Nanobody variants against ribonuclease VapC11

The target is VapC11, a ribonuclease from Actinomycetes. The site is a mostly helical surface with a few loop residues, where aromatic and aliphatic side chains lie among charged and polar ones. The binder is a nanobody of 121 residues. All structures and binding effects described here come from computational prediction, and none from measurement.

Target sequence: MILIDTSAWVEYFRATGSIAAVEVRRLLSEEAARIAMCEPIAMEILSGALDDNTHTTLERLVNGLPSLNVDDAIDFRAAAGIYRAARRAGETVRSINDCLIAALAIRHGARIVHRDADFDVIARITNLQAASFR

Starting binder sequence: EVQLLESGGGLVQPGGSLRLSCAASGFTVSDYFMSWVRQAPGKGPEWVSGINFEGNQTYYAASVKGRFTISRDNSKNTLYLQMNSLRAEDTAVYYCARLTAEGRRFYVDPRGQGTLVTVSS

Structure prediction before any mutation:
């Protein structure tokens, strides 16, 4: 399964022609059955909707993808561990939500497609499978 | 300059069909997530349908699902809305719009004058 992070979704919605936007387009057309969503990413996407019409559009997109569950007994504590490990390595993760996304991705064996330096940091200190399109 | 020109509206009886067109200039429709939005007299805008820039995923409001079909023709830089089984409540001005983002803020931005659809016996 492939998780598309919010940073890559933004490039797709903007249609910037960036390598992130091109990869999201390719995944949606060629590997759609492998694409998944998760609640922490859905939360970021939906919270960005500026009006009810946009929110409705984004809800249909989010709800149209298979969901990789968050495990409340495991993932939040794993995310805290990732955050602390990055700090001990002299790195900064700017979003704790990115640590949660990474923790659930590792547990599910999912690959993250992203344009966010946080996931580059996390991938150096964990076994997260990440594809950076920065 | 970005321009959107909606056309194809008119007066139609209940149960009838219309095809709306949205001719775009100043940008390429296949680079954007595109939507149709409608506004009935005295009401706020209502999202109707959307299509991703690949054209392989389409979305519909519950009120129109099964009756309306969004599509596009990239060679003509044009978005379409096929409307079947029209009802009186479909009476509205129809606009096309781009879904865009500024940072992590997302919005739909209609720019044209719209095309009026009137469904009346």
């Amino acid at each position: 399964m492939i998780l598309i992070d919010t940073s890559a979704w933004v490039e797709y919605f903007r249609a910037t022609g960036s390598i992130a936007a091109v990869e999201v387009r390719r995944l949606l057309s060629e590997e759609a059955a492998r694409i998944a969503m998760c609640e922490p990413i859905a939360m970021e996407i939906l919270s960005g909707a500026l009006d009810d019409n946009t929110h409705t559009t984004l809800e249909r997109l989010v709800n149209g993808l298979p969901s990789l569950n968050v495990d409340d007994a495991i993932d939040f504590r794993a995310a805290a561990g990732i955050y602390r490990a990055a700090r001990r390595a002299g790195e900064t993760v700017r979003s704790i939500n990115d640590c949660l996304i990474a923790a659930l991705a590792i547990r599910h064996g999912a690959r993250i497609v992203h344009r966010d330096a946080d996931f580059d940091v996390i991938a150096r200190i964990t076994n997260l499978q990440a594809a950076s399109f920065r | 300059e970005v321009q959107l020109l909606e056309s194809g509206g008119g007066l139609v009886q209940p149960g009838g069909s219309l095809r709306l067109s949205c001719a775009a200039s100043g940008f390429t429709v296949s680079d954007y997530f595109m939507s149709w939005v409608r506004q009935a007299p005295g009401k706020g805008p209502e999202w109707v349908s959307g299509i991703n820039f690949e054209g392989n995923q389409t979305y519909y409001a519950a009120s129109v699902k099964g009756r309306f079909t969004i599509s596009r023709d990239n060679s003509k830089n044009t978005l379409y809305l096929q409307m079947n089984s029209l009802r009186a409540e479909d009476t509205a001005v129809y606009y096309c719009a781009r879904l865009t983002a500024e940072g992590r803020r997302f919005y739909v931005d209609p720019r044209g004058q719209g095309t009026l659809v009137t469904v009346s016996s």

Numbering runs sequentially along each chain and follows no antibody scheme. Each variant is built on and compared with the baseline, the best design so far, which at first is the starting binder.

When E54D/A101L is modeled, the complex with the target is destabilized. In the baseline, binder E54 in CDR2 rests against target S29, and binder A101 in CDR3 only grazes target V10 and R14. The variant cannot be placed reliably on the target, so there are no new contacts to interpret, and the loss cannot be assigned to either mutation alone.

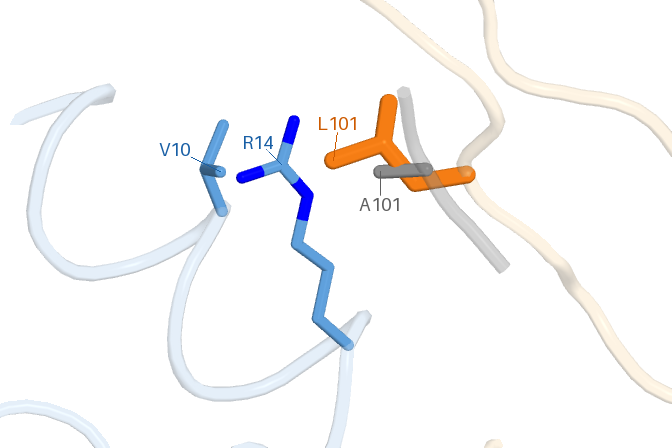
Binder A101L near target V10 and R14, with the old side chain in gray, the new one in orange and target residues in blue. Throughout, dashed lines are the polar contacts of just the one model drawn; the discussion ignores those that don't recur across predictions.

In the R104S variant, predicted recognition of the target is poorer than in the baseline. Binder R104 in CDR3 lies against target T6 and forms salt bridges with target E44 and D116. With serine there, the binding geometry is uncertain. A short, neutral side chain can supply neither the reach nor the charge of arginine, which probably leaves this acidic patch without a partner. R104 stays.

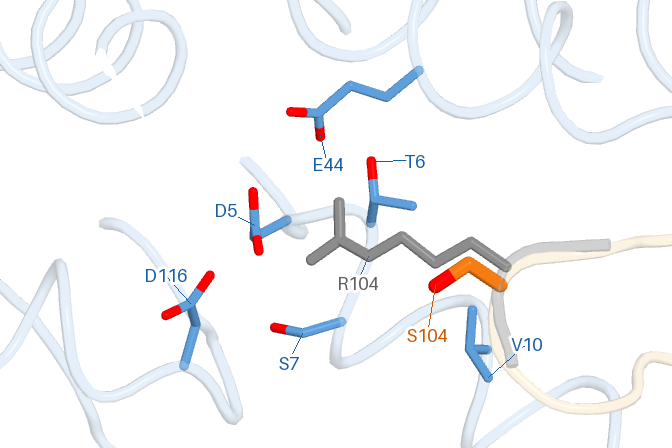
Binder R104S with target T6, E44, D116 and their neighbors.

Carrying A101V, the binder is predicted to bind better than the baseline. Where alanine only brushed target V10 and R14, this CDR3 valine packs against target F13 and R14. Elsewhere, binder F53 reaches target F13 and the backbone of binder G103 gains a hydrogen bond to target R14, while binder F106 loses contact with target V10. A compact, branched side chain seems to fill space that alanine leaves open. A101V enters the baseline.

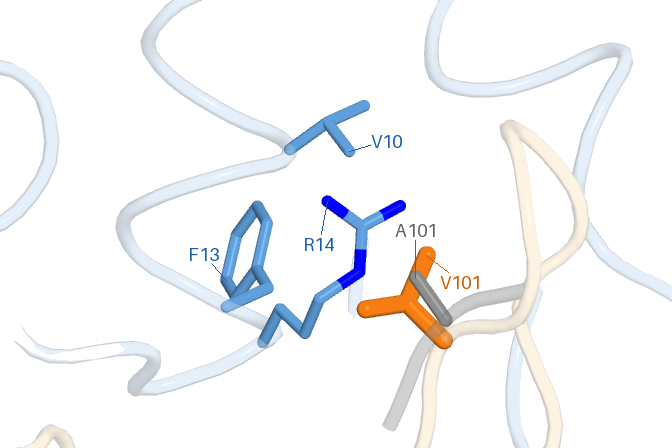
Binder A101V beside target V10, F13 and R14.

With G103D in place, the modeled binder engages the target less well than the baseline does. The backbone of binder G103 in CDR3 hydrogen-bonds to target R14, whereas the aspartate makes no lasting contact with the target, despite that nearby positive charge. Glycine may allow a loop shape that aspartate disfavors. G103 is retained.

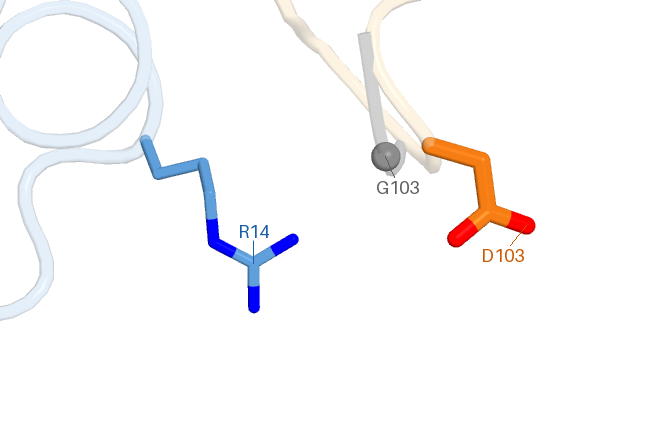
Binder G103D and target R14.

The F53P mutant is expected to bind the target more avidly than the baseline. Binder F53 in CDR2 contacts target Y12 and F13, and proline keeps only the Y12 contact. Binder F106 regains target V10, while the hydrogen bond from binder G103 to target R14 disappears, so that bond is apparently dispensable. The contacts do not readily explain the gain, though proline may hold CDR2 in a suitable shape by restricting its backbone. F53P is carried forward.

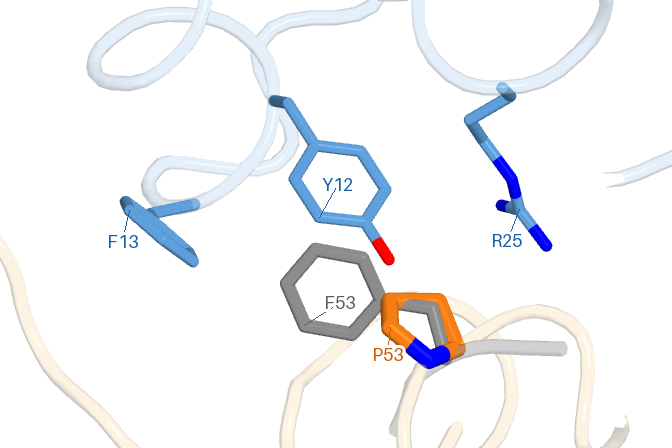
Binder F53P with target Y12, F13 and R25.

V108L is assessed next, and in the prediction the binder outperforms the baseline. Binder V108 in CDR3 meets target T54 through a backbone hydrogen bond. Leucine preserves that bond and also packs against target N53 and T54. Its extra length probably brings it within reach of these residues, which offer carbon surface even though they are polar. V108L joins the baseline.

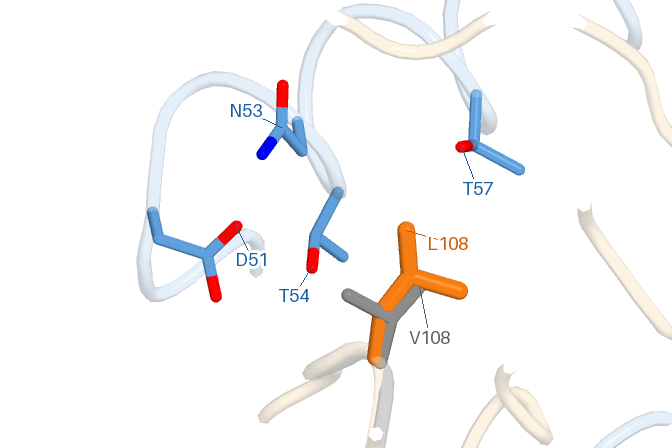
Binder V108L among target D51, N53, T54 and T57.

Modeling Y32D gives a less stable complex than the baseline. Binder Y32 in CDR1 leans on target A15, which the aspartate hardly reaches. Other contacts go too: the salt bridge from binder D31 to target R25, the packing of binder E54 against target Y12, and the hydrogen bond from binder N56 to the backbone of target L28. The aromatic ring likely suits the small nonpolar A15 better than a carboxylate does, and may help seat CDR1 and CDR2. Y32 stays.

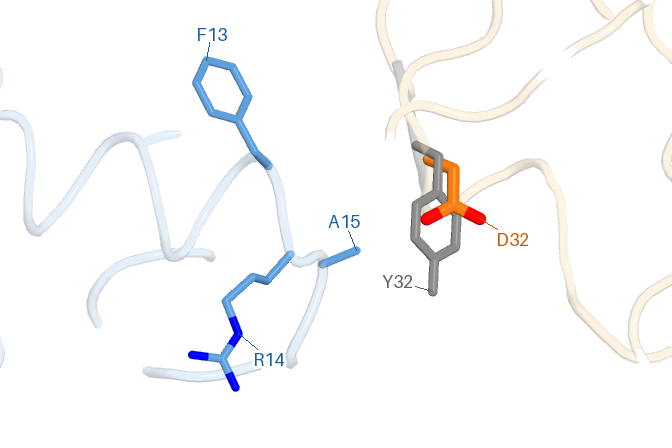
Binder Y32D near target F13, R14 and A15.

In the L108F variant, computed recognition of the target is about equal to that of the baseline. Phenylalanine at this CDR3 position keeps leucine's contacts with target N53 and T54, including the backbone hydrogen bond, and adds target T57. Binder F33 gains target Y12 and F13, but binder N56 loses its bond to target L28 and binder Y59 parts from target L61. The ring appears to fit, with gains and losses perhaps canceling. The baseline keeps L108.

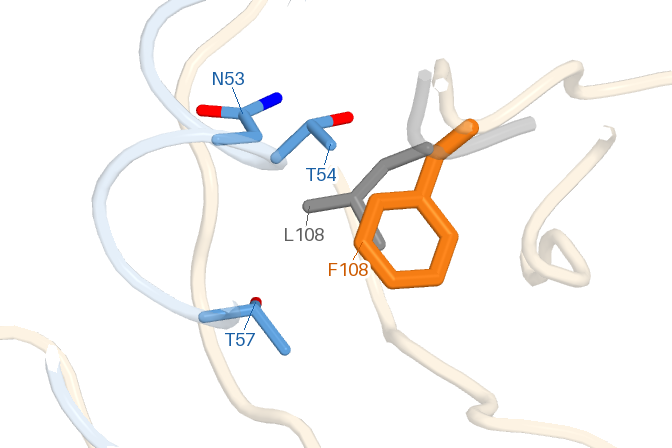
Binder L108F with target N53, T54 and T57.

Carrying S35R, the binder is predicted to bind worse than the baseline. Binder S35 in CDR1 scarcely contacts target T57, while arginine both packs against it and hydrogen-bonds to it. Binder F33 picks up target Y12 and F13, but binder F33 and Y59 both lose target L61, and binder N56 loses its bond to target L28. Accommodating a long, charged side chain here may cost more than the new hydrogen bond returns. S35R is dropped.

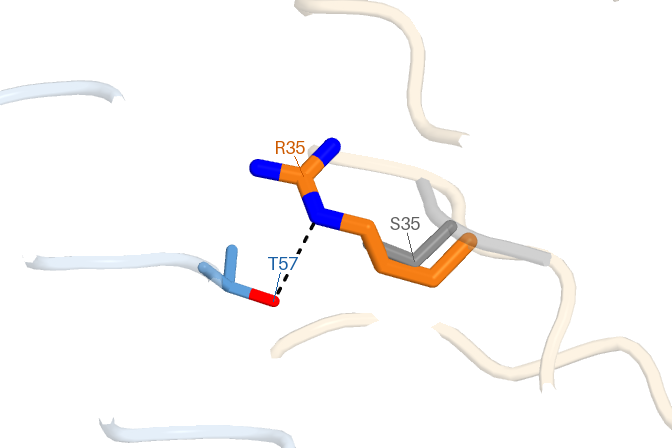
Binder S35R and target T57.

With N52Y in place, predicted engagement of the target is weaker than with the baseline. Binder N52 in CDR2 sits at the edge of contact with target Y12, whereas tyrosine lies against target L61. Binder E54 loses its hydrogen bond and packing with target Y12, and binder N56 again loses the backbone of target L28. The bulky ring seems to disturb the polar contacts of its CDR2 neighbors. N52 is retained.

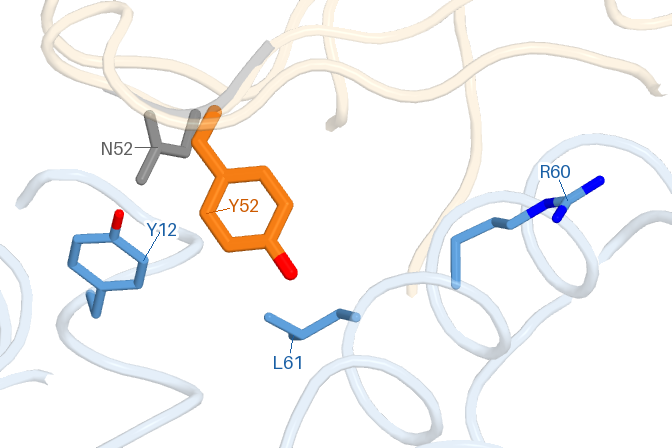
Binder N52Y among target Y12, R60 and L61.

The F33L/Q57F mutant should, by prediction, bind the target more avidly than the baseline. In CDR1, binder F33 contacts target T57 and L61, and leucine keeps only T57. In CDR2, binder Q57 has no persistent contact, and phenylalanine just skims target L28 and A32. These small changes do not clearly account for the improvement. An easier fit at binder position 33 or a more hydrophobic surface at binder position 57 could contribute, but neither is tested alone. Both mutations enter the baseline.

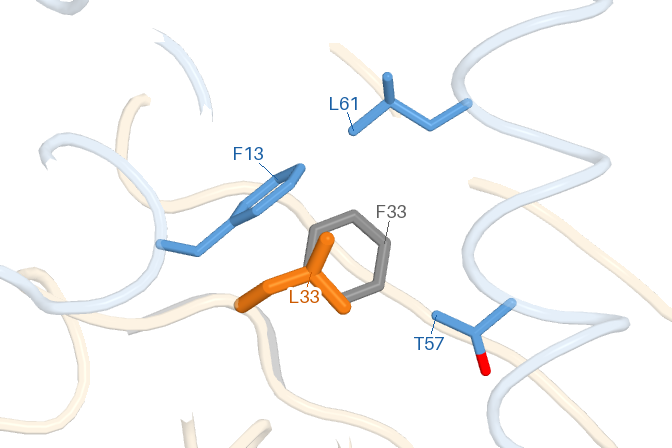
Binder F33L with target F13, T57 and L61.

When L33H/N56L is modeled, the complex is destabilized relative to the baseline. Histidine at binder position 33 in CDR1 trades the contact with target T57 for target Y12 and F13. In CDR2, binder N56 hydrogen-bonds to the backbone of target L28, while leucine, which has no polar side-chain group, only grazes target L28 and S29. The backbone bond from binder S30 to target R25 also goes. The missing hydrogen bonds are a plausible cause, although the effects of the two mutations cannot be separated. Neither is kept.

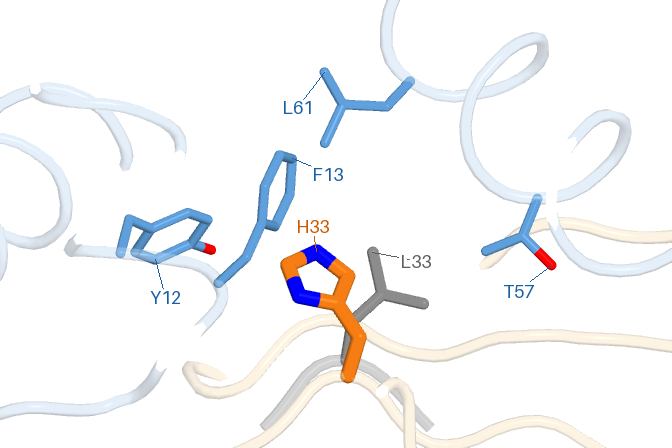
Binder L33H among target Y12, F13, T57 and L61.

In the E54R variant, predicted recognition of the target falls below that of the baseline. By this stage, binder E54 in CDR2 hydrogen-bonds to target Y12, forms a salt bridge with target R25 and packs against both. Arginine gives all this up and rests on target S29, while binder L33 shifts from target T57 to F13. Reversing the charge probably turns attraction to R25 into repulsion. E54 stays.

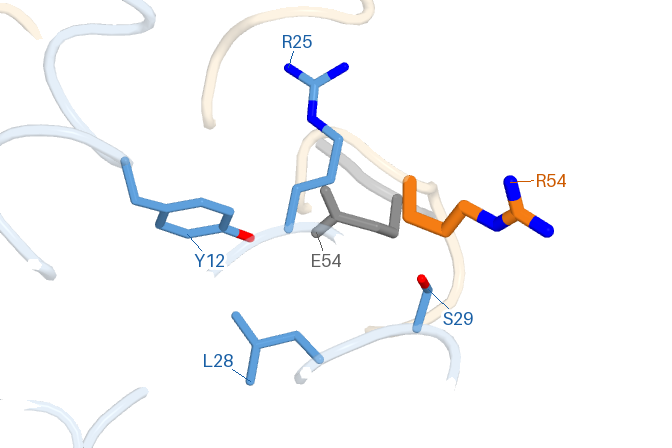
Binder E54R with target Y12, R25, L28 and S29.

Carrying E54D/R105Q, the binder is predicted to bind much like the baseline. Aspartate at binder position 54 in CDR2 loses target Y12, but keeps the salt bridge and packing with target R25 and touches target S29. In CDR3, binder Q105 lies against target L50 as R105 does, and elsewhere binder F57 settles onto target L28. Unless opposing effects cancel, this suggests that the negative charge matters more than length at position 54, and that position 105 needs no positive charge. The baseline is unchanged.

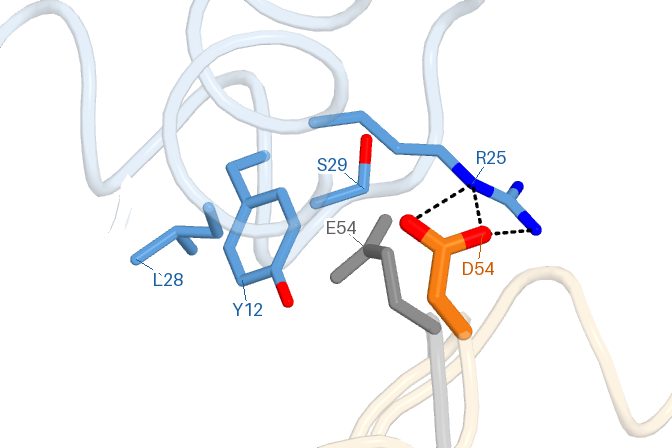
Binder E54D with target Y12, R25, L28 and S29.

With Y107T in place, the modeled binder engages the target about as well as the baseline does. Binder Y107 in CDR3 packs against target L50, whereas threonine hydrogen-bonds to the adjacent target D51. A polar contact seems to substitute for a nonpolar one along this target loop, with no clear net change. Y107 is retained.

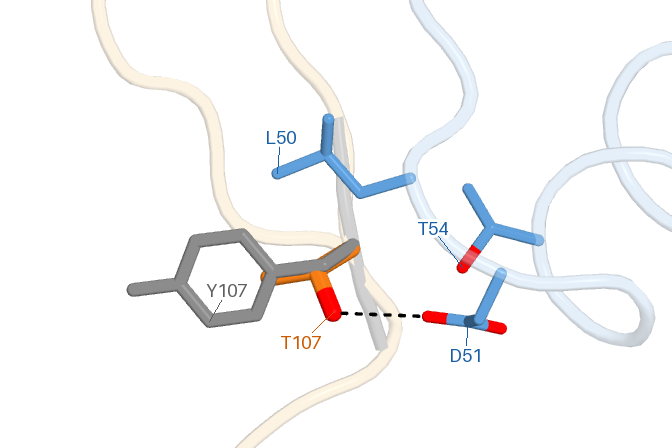
Binder Y107T near target L50, D51 and T54.

The best design overall carries F33L/F53P/Q57F/A101V/V108L. It is predicted to bind far better than the starting binder, and its interface is modeled with confidence.

Final binder sequence: EVQLLESGGGLVQPGGSLRLSCAASGFTVSDYLMSWVRQAPGKGPEWVSGINPEGNFTYYAASVKGRFTISRDNSKNTLYLQMNSLRAEDTAVYYCARLTVEGRRFYLDPRGQGTLVTVSS

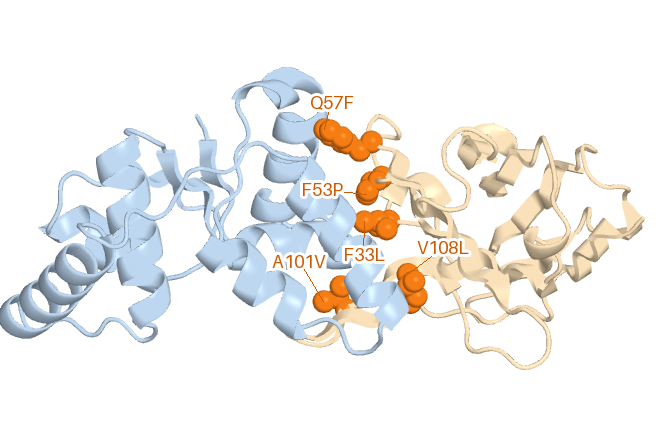
The whole final complex, with the target in pale blue, the binder in pale orange and the side chains that differ from the start as orange spheres.

Against this target, the predictions favor a CDR3 that combines hydrophobic packing with a well-placed positive charge. Binder R104 pairs with target E44, V101 covers target F13 and R14, and leucine or phenylalanine at binder position 108 reaches target N53 and T54. Binder F106, which was not varied, sits among target V10, F13, I45, G48 and L58 and makes backbone hydrogen bonds with target G48 and L50. Glycine is preferred to aspartate at binder position 103, while positions 105 and 107 appear more tolerant.

In CDR2, the predictions favor proline at 53, an acidic side chain at 54 facing target R25, and small polar residues at 52 and probably 56, where asparagines hydrogen-bond to target Y12 and the backbone of target L28, respectively. In CDR1 they favor tyrosine at 32 against target A15, and leucine at 33 when combined with phenylalanine at CDR2 position 57. Binder V37, W47, Y59 and Y60, also not varied, line the target helix running from N53 to L61.

The predictions disfavor replacing binder R104 with a short neutral residue, reversing the charge at 54, placing aspartate at 32 or 103, and introducing a large side chain such as arginine at 35 or tyrosine at 52. A new local contact seems to offer little when it comes at the expense of the polar contacts around target Y12, R25 and L28.